# Substitutions in a minibinder against a HEPN domain protein

The starting design was a helical minibinder of 72 residues, set against a HEPN domain-containing protein from Methanobacteriaceae. Target and binder were modelled together, so every structure and outcome here is a prediction, not a measurement.

Target sequence: MDEVTALFNKAKNKLKNSKVLYEHGGYGDSVTLSYYAMFLSAKTLLIKRKCKFGKTHQNLIKEFSRVYVHEDTFDYNIYKYLASTQYLREEVDYNPIDRIDERIAKQKINQAEKFIKESEKFI

Starting binder sequence: SMTMKDAKKLSKELAEALNNGDMKKVNKMIEKIRKALKEAEKAAAKSPEAQELRKLLLKILRKALMQQDDDD

The binder lay across a mostly helical patch of the target. On its second helix, R34 and K38 formed salt bridges with target E23, while L37 and E41 met target H24. On its third helix, R62, L65 and M66 covered a largely nonpolar surface including target V20, L21 and L33. In the tail, Q68 hydrogen-bonded to target N13 and N17, and D69 rested against target K10.

Each variant was built on the best design so far and compared with it. Substitutions always refer to the binder.

## E41→N

Binder E41 hydrogen-bonded to target H24. With asparagine there, predicted affinity was lower, and the substitution was dropped. N41 bonded to the backbone of H24, binder R34 and R54 gained target contacts, and binder Q68 lost its bond to target N13. The shorter side chain may have shifted the fit unfavorably.

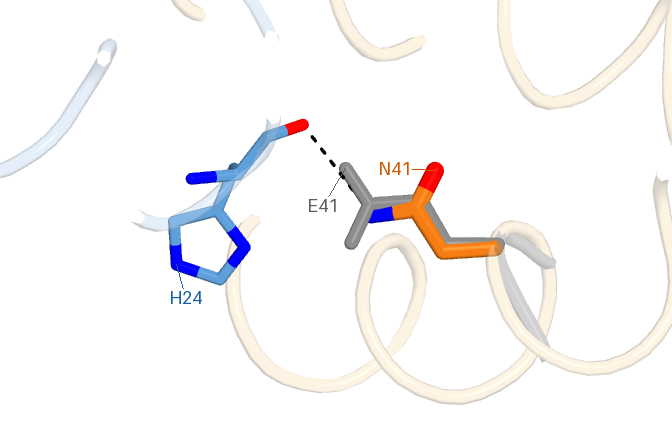
E41→N beside target H24, with the old side chain gray, the new one orange and the target's residues blue. Dashes in these pictures mark polar contacts in a single prediction; some don't hold up in repeat predictions, and the text doesn't count them.

## L65→N and M66→W

Binder L65 lay against target N17, V20 and L21, and M66 against target D29, T32 and L33. This variant was expected to be a far weaker binder and was discarded. It could not be placed reliably on the target. A polar amide on a greasy surface or an oversized ring could each be responsible.

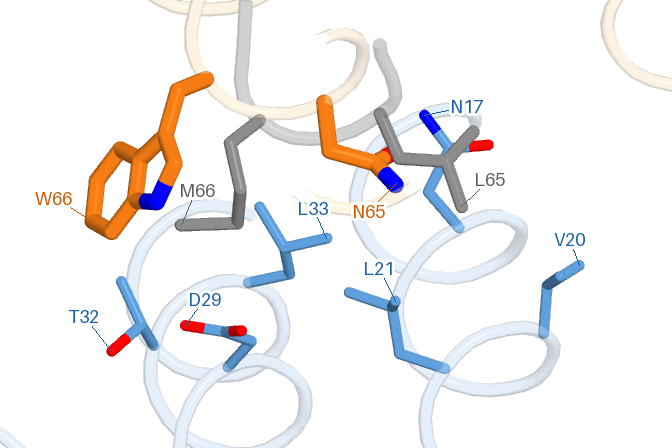
L65→N and M66→W laid onto the earlier pose, with target N17, V20, L21, D29, T32 and L33.

## R34→S, M66→R, D69→S and D71→E

Binder R34 touched target V20 and paired with E23, M66 covered the patch around target L33, D69 met target K10, and D71 grazed it. The predicted effect was strongly negative, and none was kept. No dependable binding arrangement emerged. Putting a charge in place of methionine was a plausible cause, though it was not isolated.

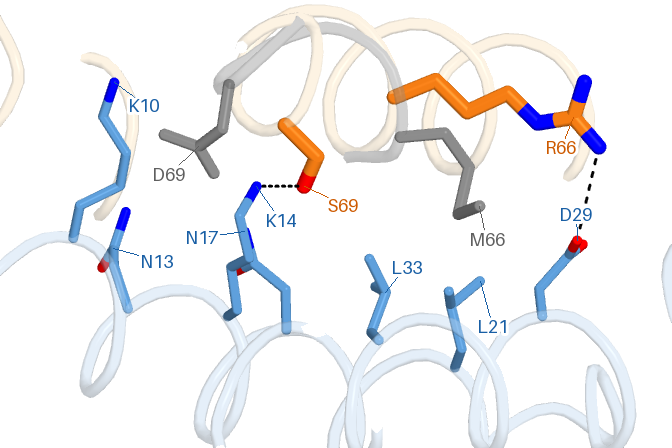
D69→S and M66→R, with target K10, N13, K14, N17, L21, D29 and L33.

## L37→Y, E41→R, R62→H and Q68→K

Binder L37 and E41 held target H24, R62 met target L21 and D29, and Q68 bonded to target N13 and N17. The variant ranked far lower and was set aside. Its position on the target was uncertain, perhaps because both helices and the tail were disturbed at once.

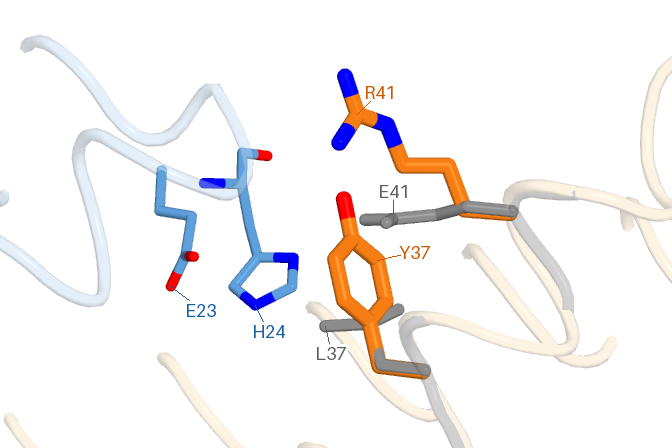
E41→R and L37→Y laid onto the earlier pose, near target E23 and H24.

## L58→A

Binder L58 only brushed target H24. Trimming it left predicted affinity essentially unchanged, so leucine stayed. A58 made no lasting target contact, suggesting that the original touch contributed little in this design.

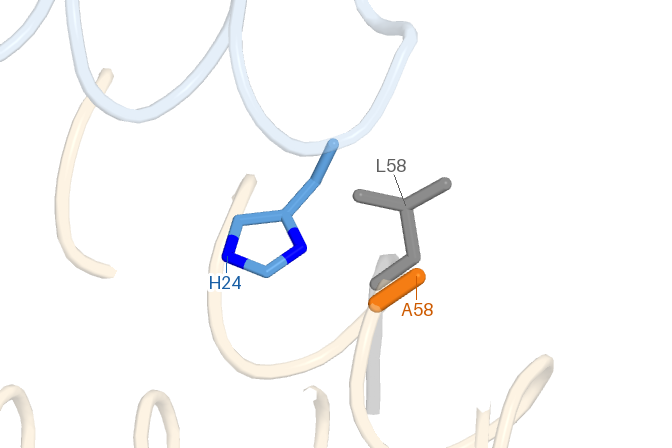
L58→A near target H24.

## E41→Y

Here tyrosine replaced the binder glutamate that hydrogen-bonded to target H24. The modelled interaction got weaker, and E41 was retained. Y41 found no stable contact, although binder L61 moved against H24. The bulky ring apparently offered nothing in return for the lost bond.

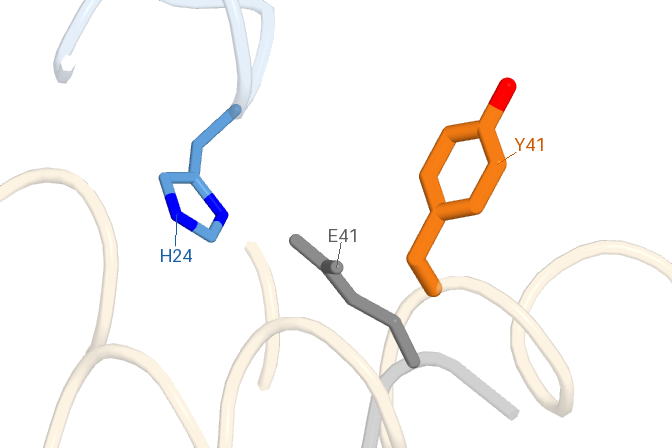
E41→Y near target H24.

## D72→P

D72, the binder's last residue, lightly touched target K10 and K43. The variant ranked about level and was not adopted. Proline kept only a faint contact with K43, so the terminal side chain's charge seemed to matter little.

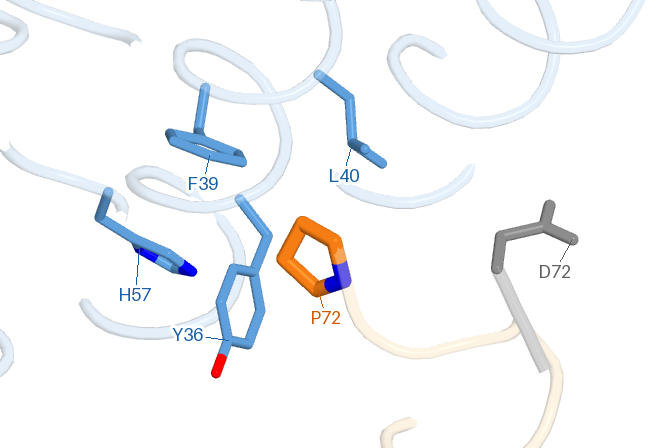
D72→P, with the old binder laid onto the new pose and target Y36, F39, L40 and H57 drawn.

## E41→A, L61→S, R62→D and L65→V

Binder E41 bonded to target H24, L61 skimmed target V20 and H24, R62 paired with target D29, and L65 covered target N17, V20 and L21. Predicted affinity was much lower, and the set was rejected. The complex had no trustworthy placement. Smaller side chains may have left gaps, and aspartate may have repelled D29, but these effects could not be separated.

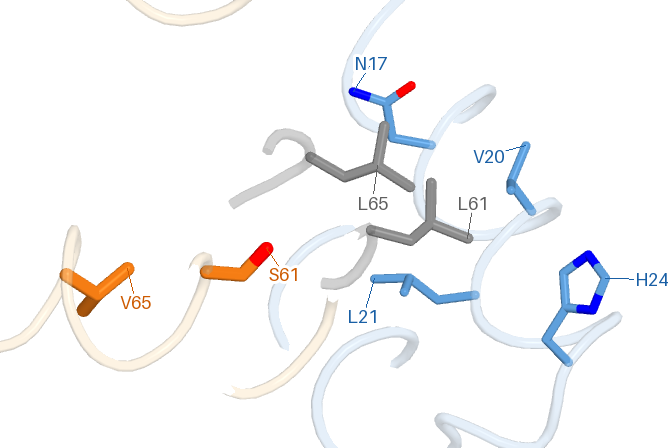
L65→V and L61→S laid onto the earlier pose, with target N17, V20, L21 and H24.

## L65→K

Binder L65, nestled against target N17, V20 and L21, was now changed alone. The modelled interaction got far weaker, so leucine remained. No convincing pose was found. Lysine has a long carbon chain, but its charged tip would probably be costly to bury against valine and leucine.

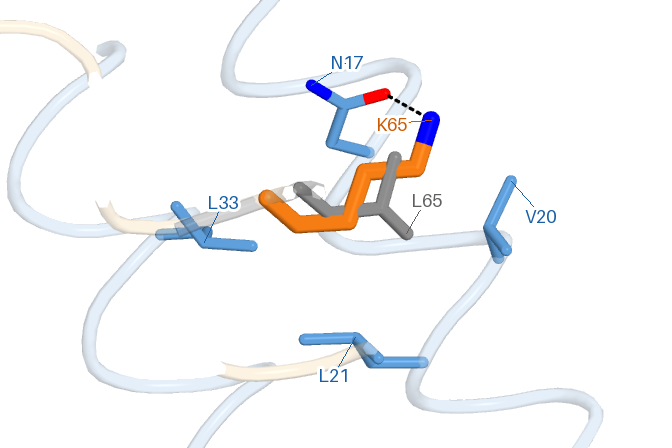
L65→K, with target N17, V20, L21 and L33.

## D72→A

Alanine replaced the terminal aspartate that brushed target K10 and K43. The predicted effect was neutral, and D72 stayed. A72 had no persistent contact. Like proline, it suggested that this position contributed little.

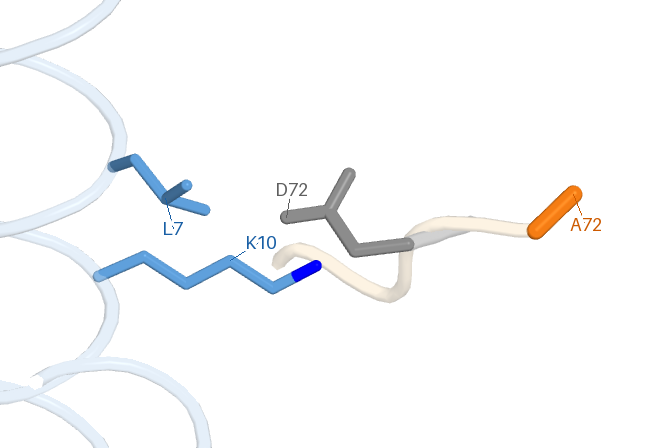
D72→A, with target L7 and K10.

## R34→E and Q51→E

Binder R34 leaned on target V20 and formed a salt bridge with E23, while Q51 had no regular target contact. The variant was expected to be a stronger binder and became the best design so far.

E34 lay against target H24 and hydrogen-bonded to it, despite sitting near the like charge of E23. E51 stayed off the target, and binder D71 gained a salt bridge with target K10. Engaging the histidine may have outweighed the lost charge pair, but neither substitution was tested alone.

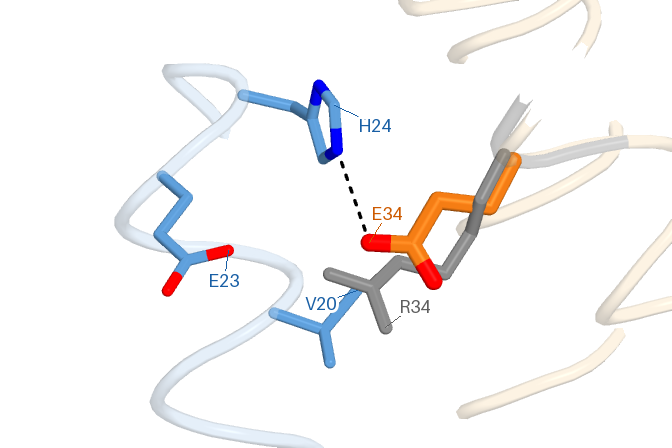
R34→E, with target V20, E23 and H24.

## R62→A

Binder R62 lay against target L21 and formed a salt bridge with D29. With alanine, predicted affinity was higher, and the substitution was carried forward.

A62 still touched both residues. Binder L58 gained contact with target G26, L61 with target L21, and M66 a backbone hydrogen bond to target K14, while D69 lost a bond to target N13. Removing the long arginine probably let the third helix settle closer, which seemed worth more than the salt bridge.

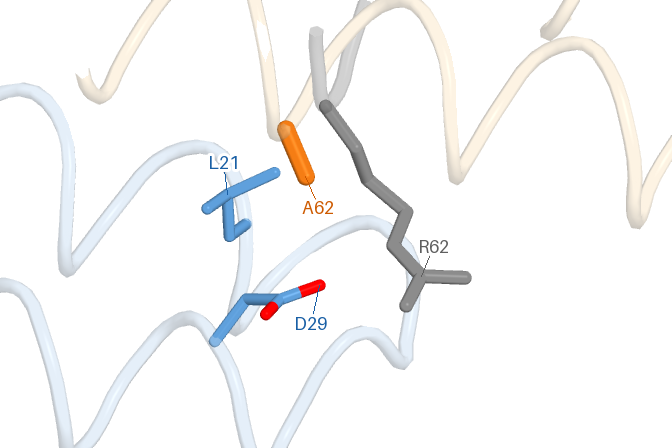
R62→A, with target L21 and D29.

## A43→E

Binder A43, on the second helix, made no sustained contact with the target. The modelled interaction was about as strong as before, and alanine was kept. E43 made none either, so its charge presumably had nothing to act on.

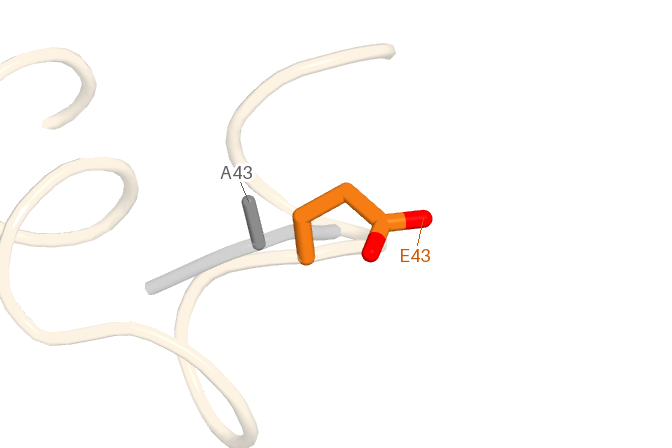
A43→E, with no target residue close enough to be drawn.

## K38→R and E41→K

By now binder K38 rested against target H24, to which E41 still hydrogen-bonded. The pair made no appreciable difference to predicted affinity and was not adopted. R38 only grazed H24 and K41 lost contact, but binder L61 moved against the histidine. The E41 bond therefore looked dispensable in this setting, possibly because neighbors compensated.

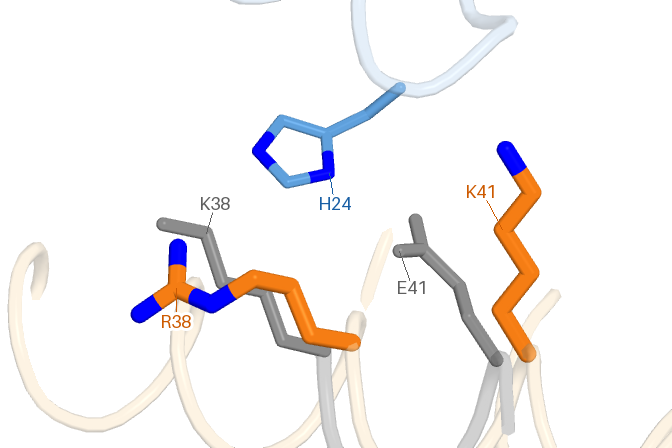
K38→R and E41→K around target H24.

## E41→V and M66→V

Binder E41 bonded to target H24, and M66 spanned target D29, T32 and L33. The predicted effect was strongly negative, and both were discarded.

V41 lost contact, and binder L61 again met H24. V66 kept the backbone bond to target K14 and touched L33, but no longer reached D29 or T32. Since the previous variant had tolerated losing the E41 bond, valine's short reach at 66 was the likelier cause, though not a proven one.

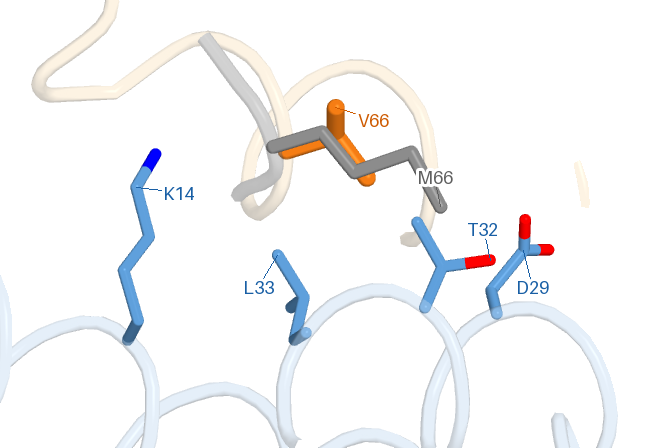
M66→V, with target K14, D29, T32 and L33.

## M23→Q, K32→E, Q67→N and D69→G

Binder M23, K32 and Q67 had no consistent target contact, and D69 by now only skimmed target K10. The variant ranked higher and became the best design so far, with all four retained. Q23, E32 and N67 remained off the target, and G69 still brushed K10. These contacts did not explain the gain, and no single substitution could be credited.

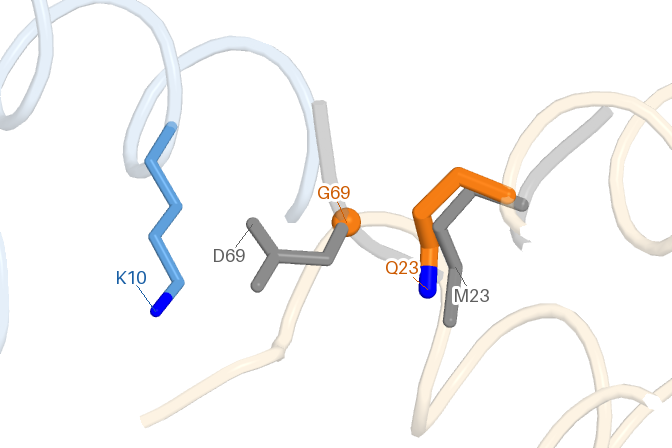
D69→G and M23→Q, with target K10.

## E34→Q, E41→L, L61→V and L65→R

Binder E34 and E41 bonded to target H24, L61 touched target L21, and L65 covered target N17, V20 and L21. This variant was expected to be a much weaker binder and was dropped. It found no reliable seat on the target. Arginine at 65 echoed the result with lysine, although the other substitutions may have contributed.

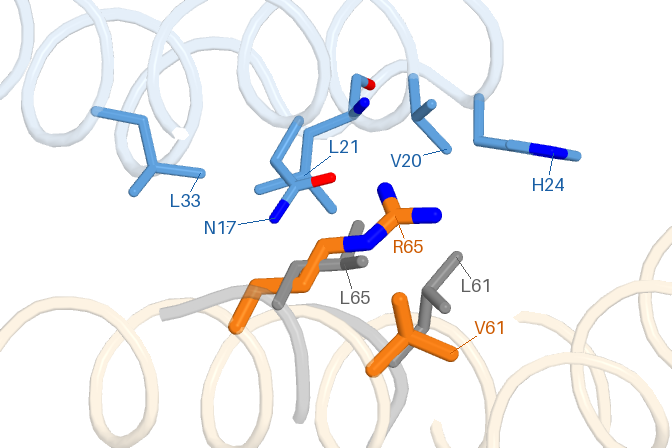
L65→R and L61→V laid onto the earlier pose, with target N17, V20, L21, H24 and L33.

## The final design

The best design overall carried M23→Q, K32→E, R34→E, Q51→E, R62→A, Q67→N and D69→G. It ranked far higher than the start, and its interface was predicted with confidence.

Final binder sequence: SMTMKDAKKLSKELAEALNNGDQKKVNKMIEEIEKALKEAEKAAAKSPEAEELRKLLLKILAKALMNQGDDD

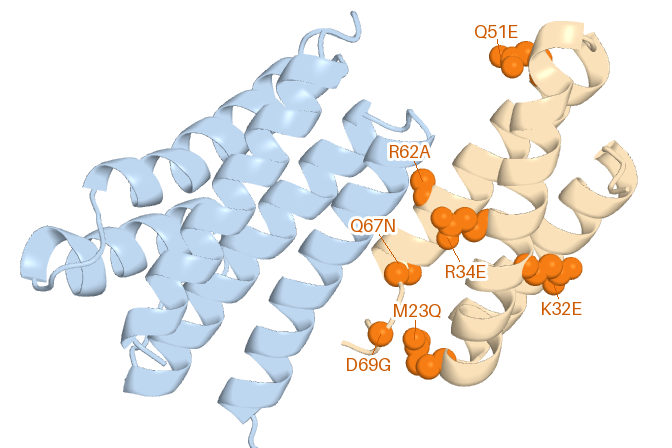
The final complex, with the target pale blue, the binder pale orange and side chains that differ from the start as orange spheres.

## What this target wants from a binder

The predictions favored a close, nonpolar fit along the binder's third helix. L65 covered target N17, V20 and L21, M66 reached target D29, T32 and L33, and L61 added contact with L21. Every variant that changed 65 or 66 ranked far lower, though only L65→K did so with a lone substitution. At 62, small alanine was preferred to arginine, even at the cost of a salt bridge.

Target H24 was a second focus, surrounded by binder L37, K38 and L58 and hydrogen-bonded by E34 and E41. Glutamate at 41 was favored over asparagine or tyrosine, although lysine was tolerated alongside R38.

In the tail, binder Q68 bonded to target N13 and N17, and D70 paired with target K10 and K14. These polar contacts suited that edge, but neither was tested alone. Substitutions at binder positions 43 and 72 made little difference.

Above all, the predictions favored keeping leucine at 65 and methionine at 66, avoiding charged or shortened side chains there, and keeping bulk away from 62.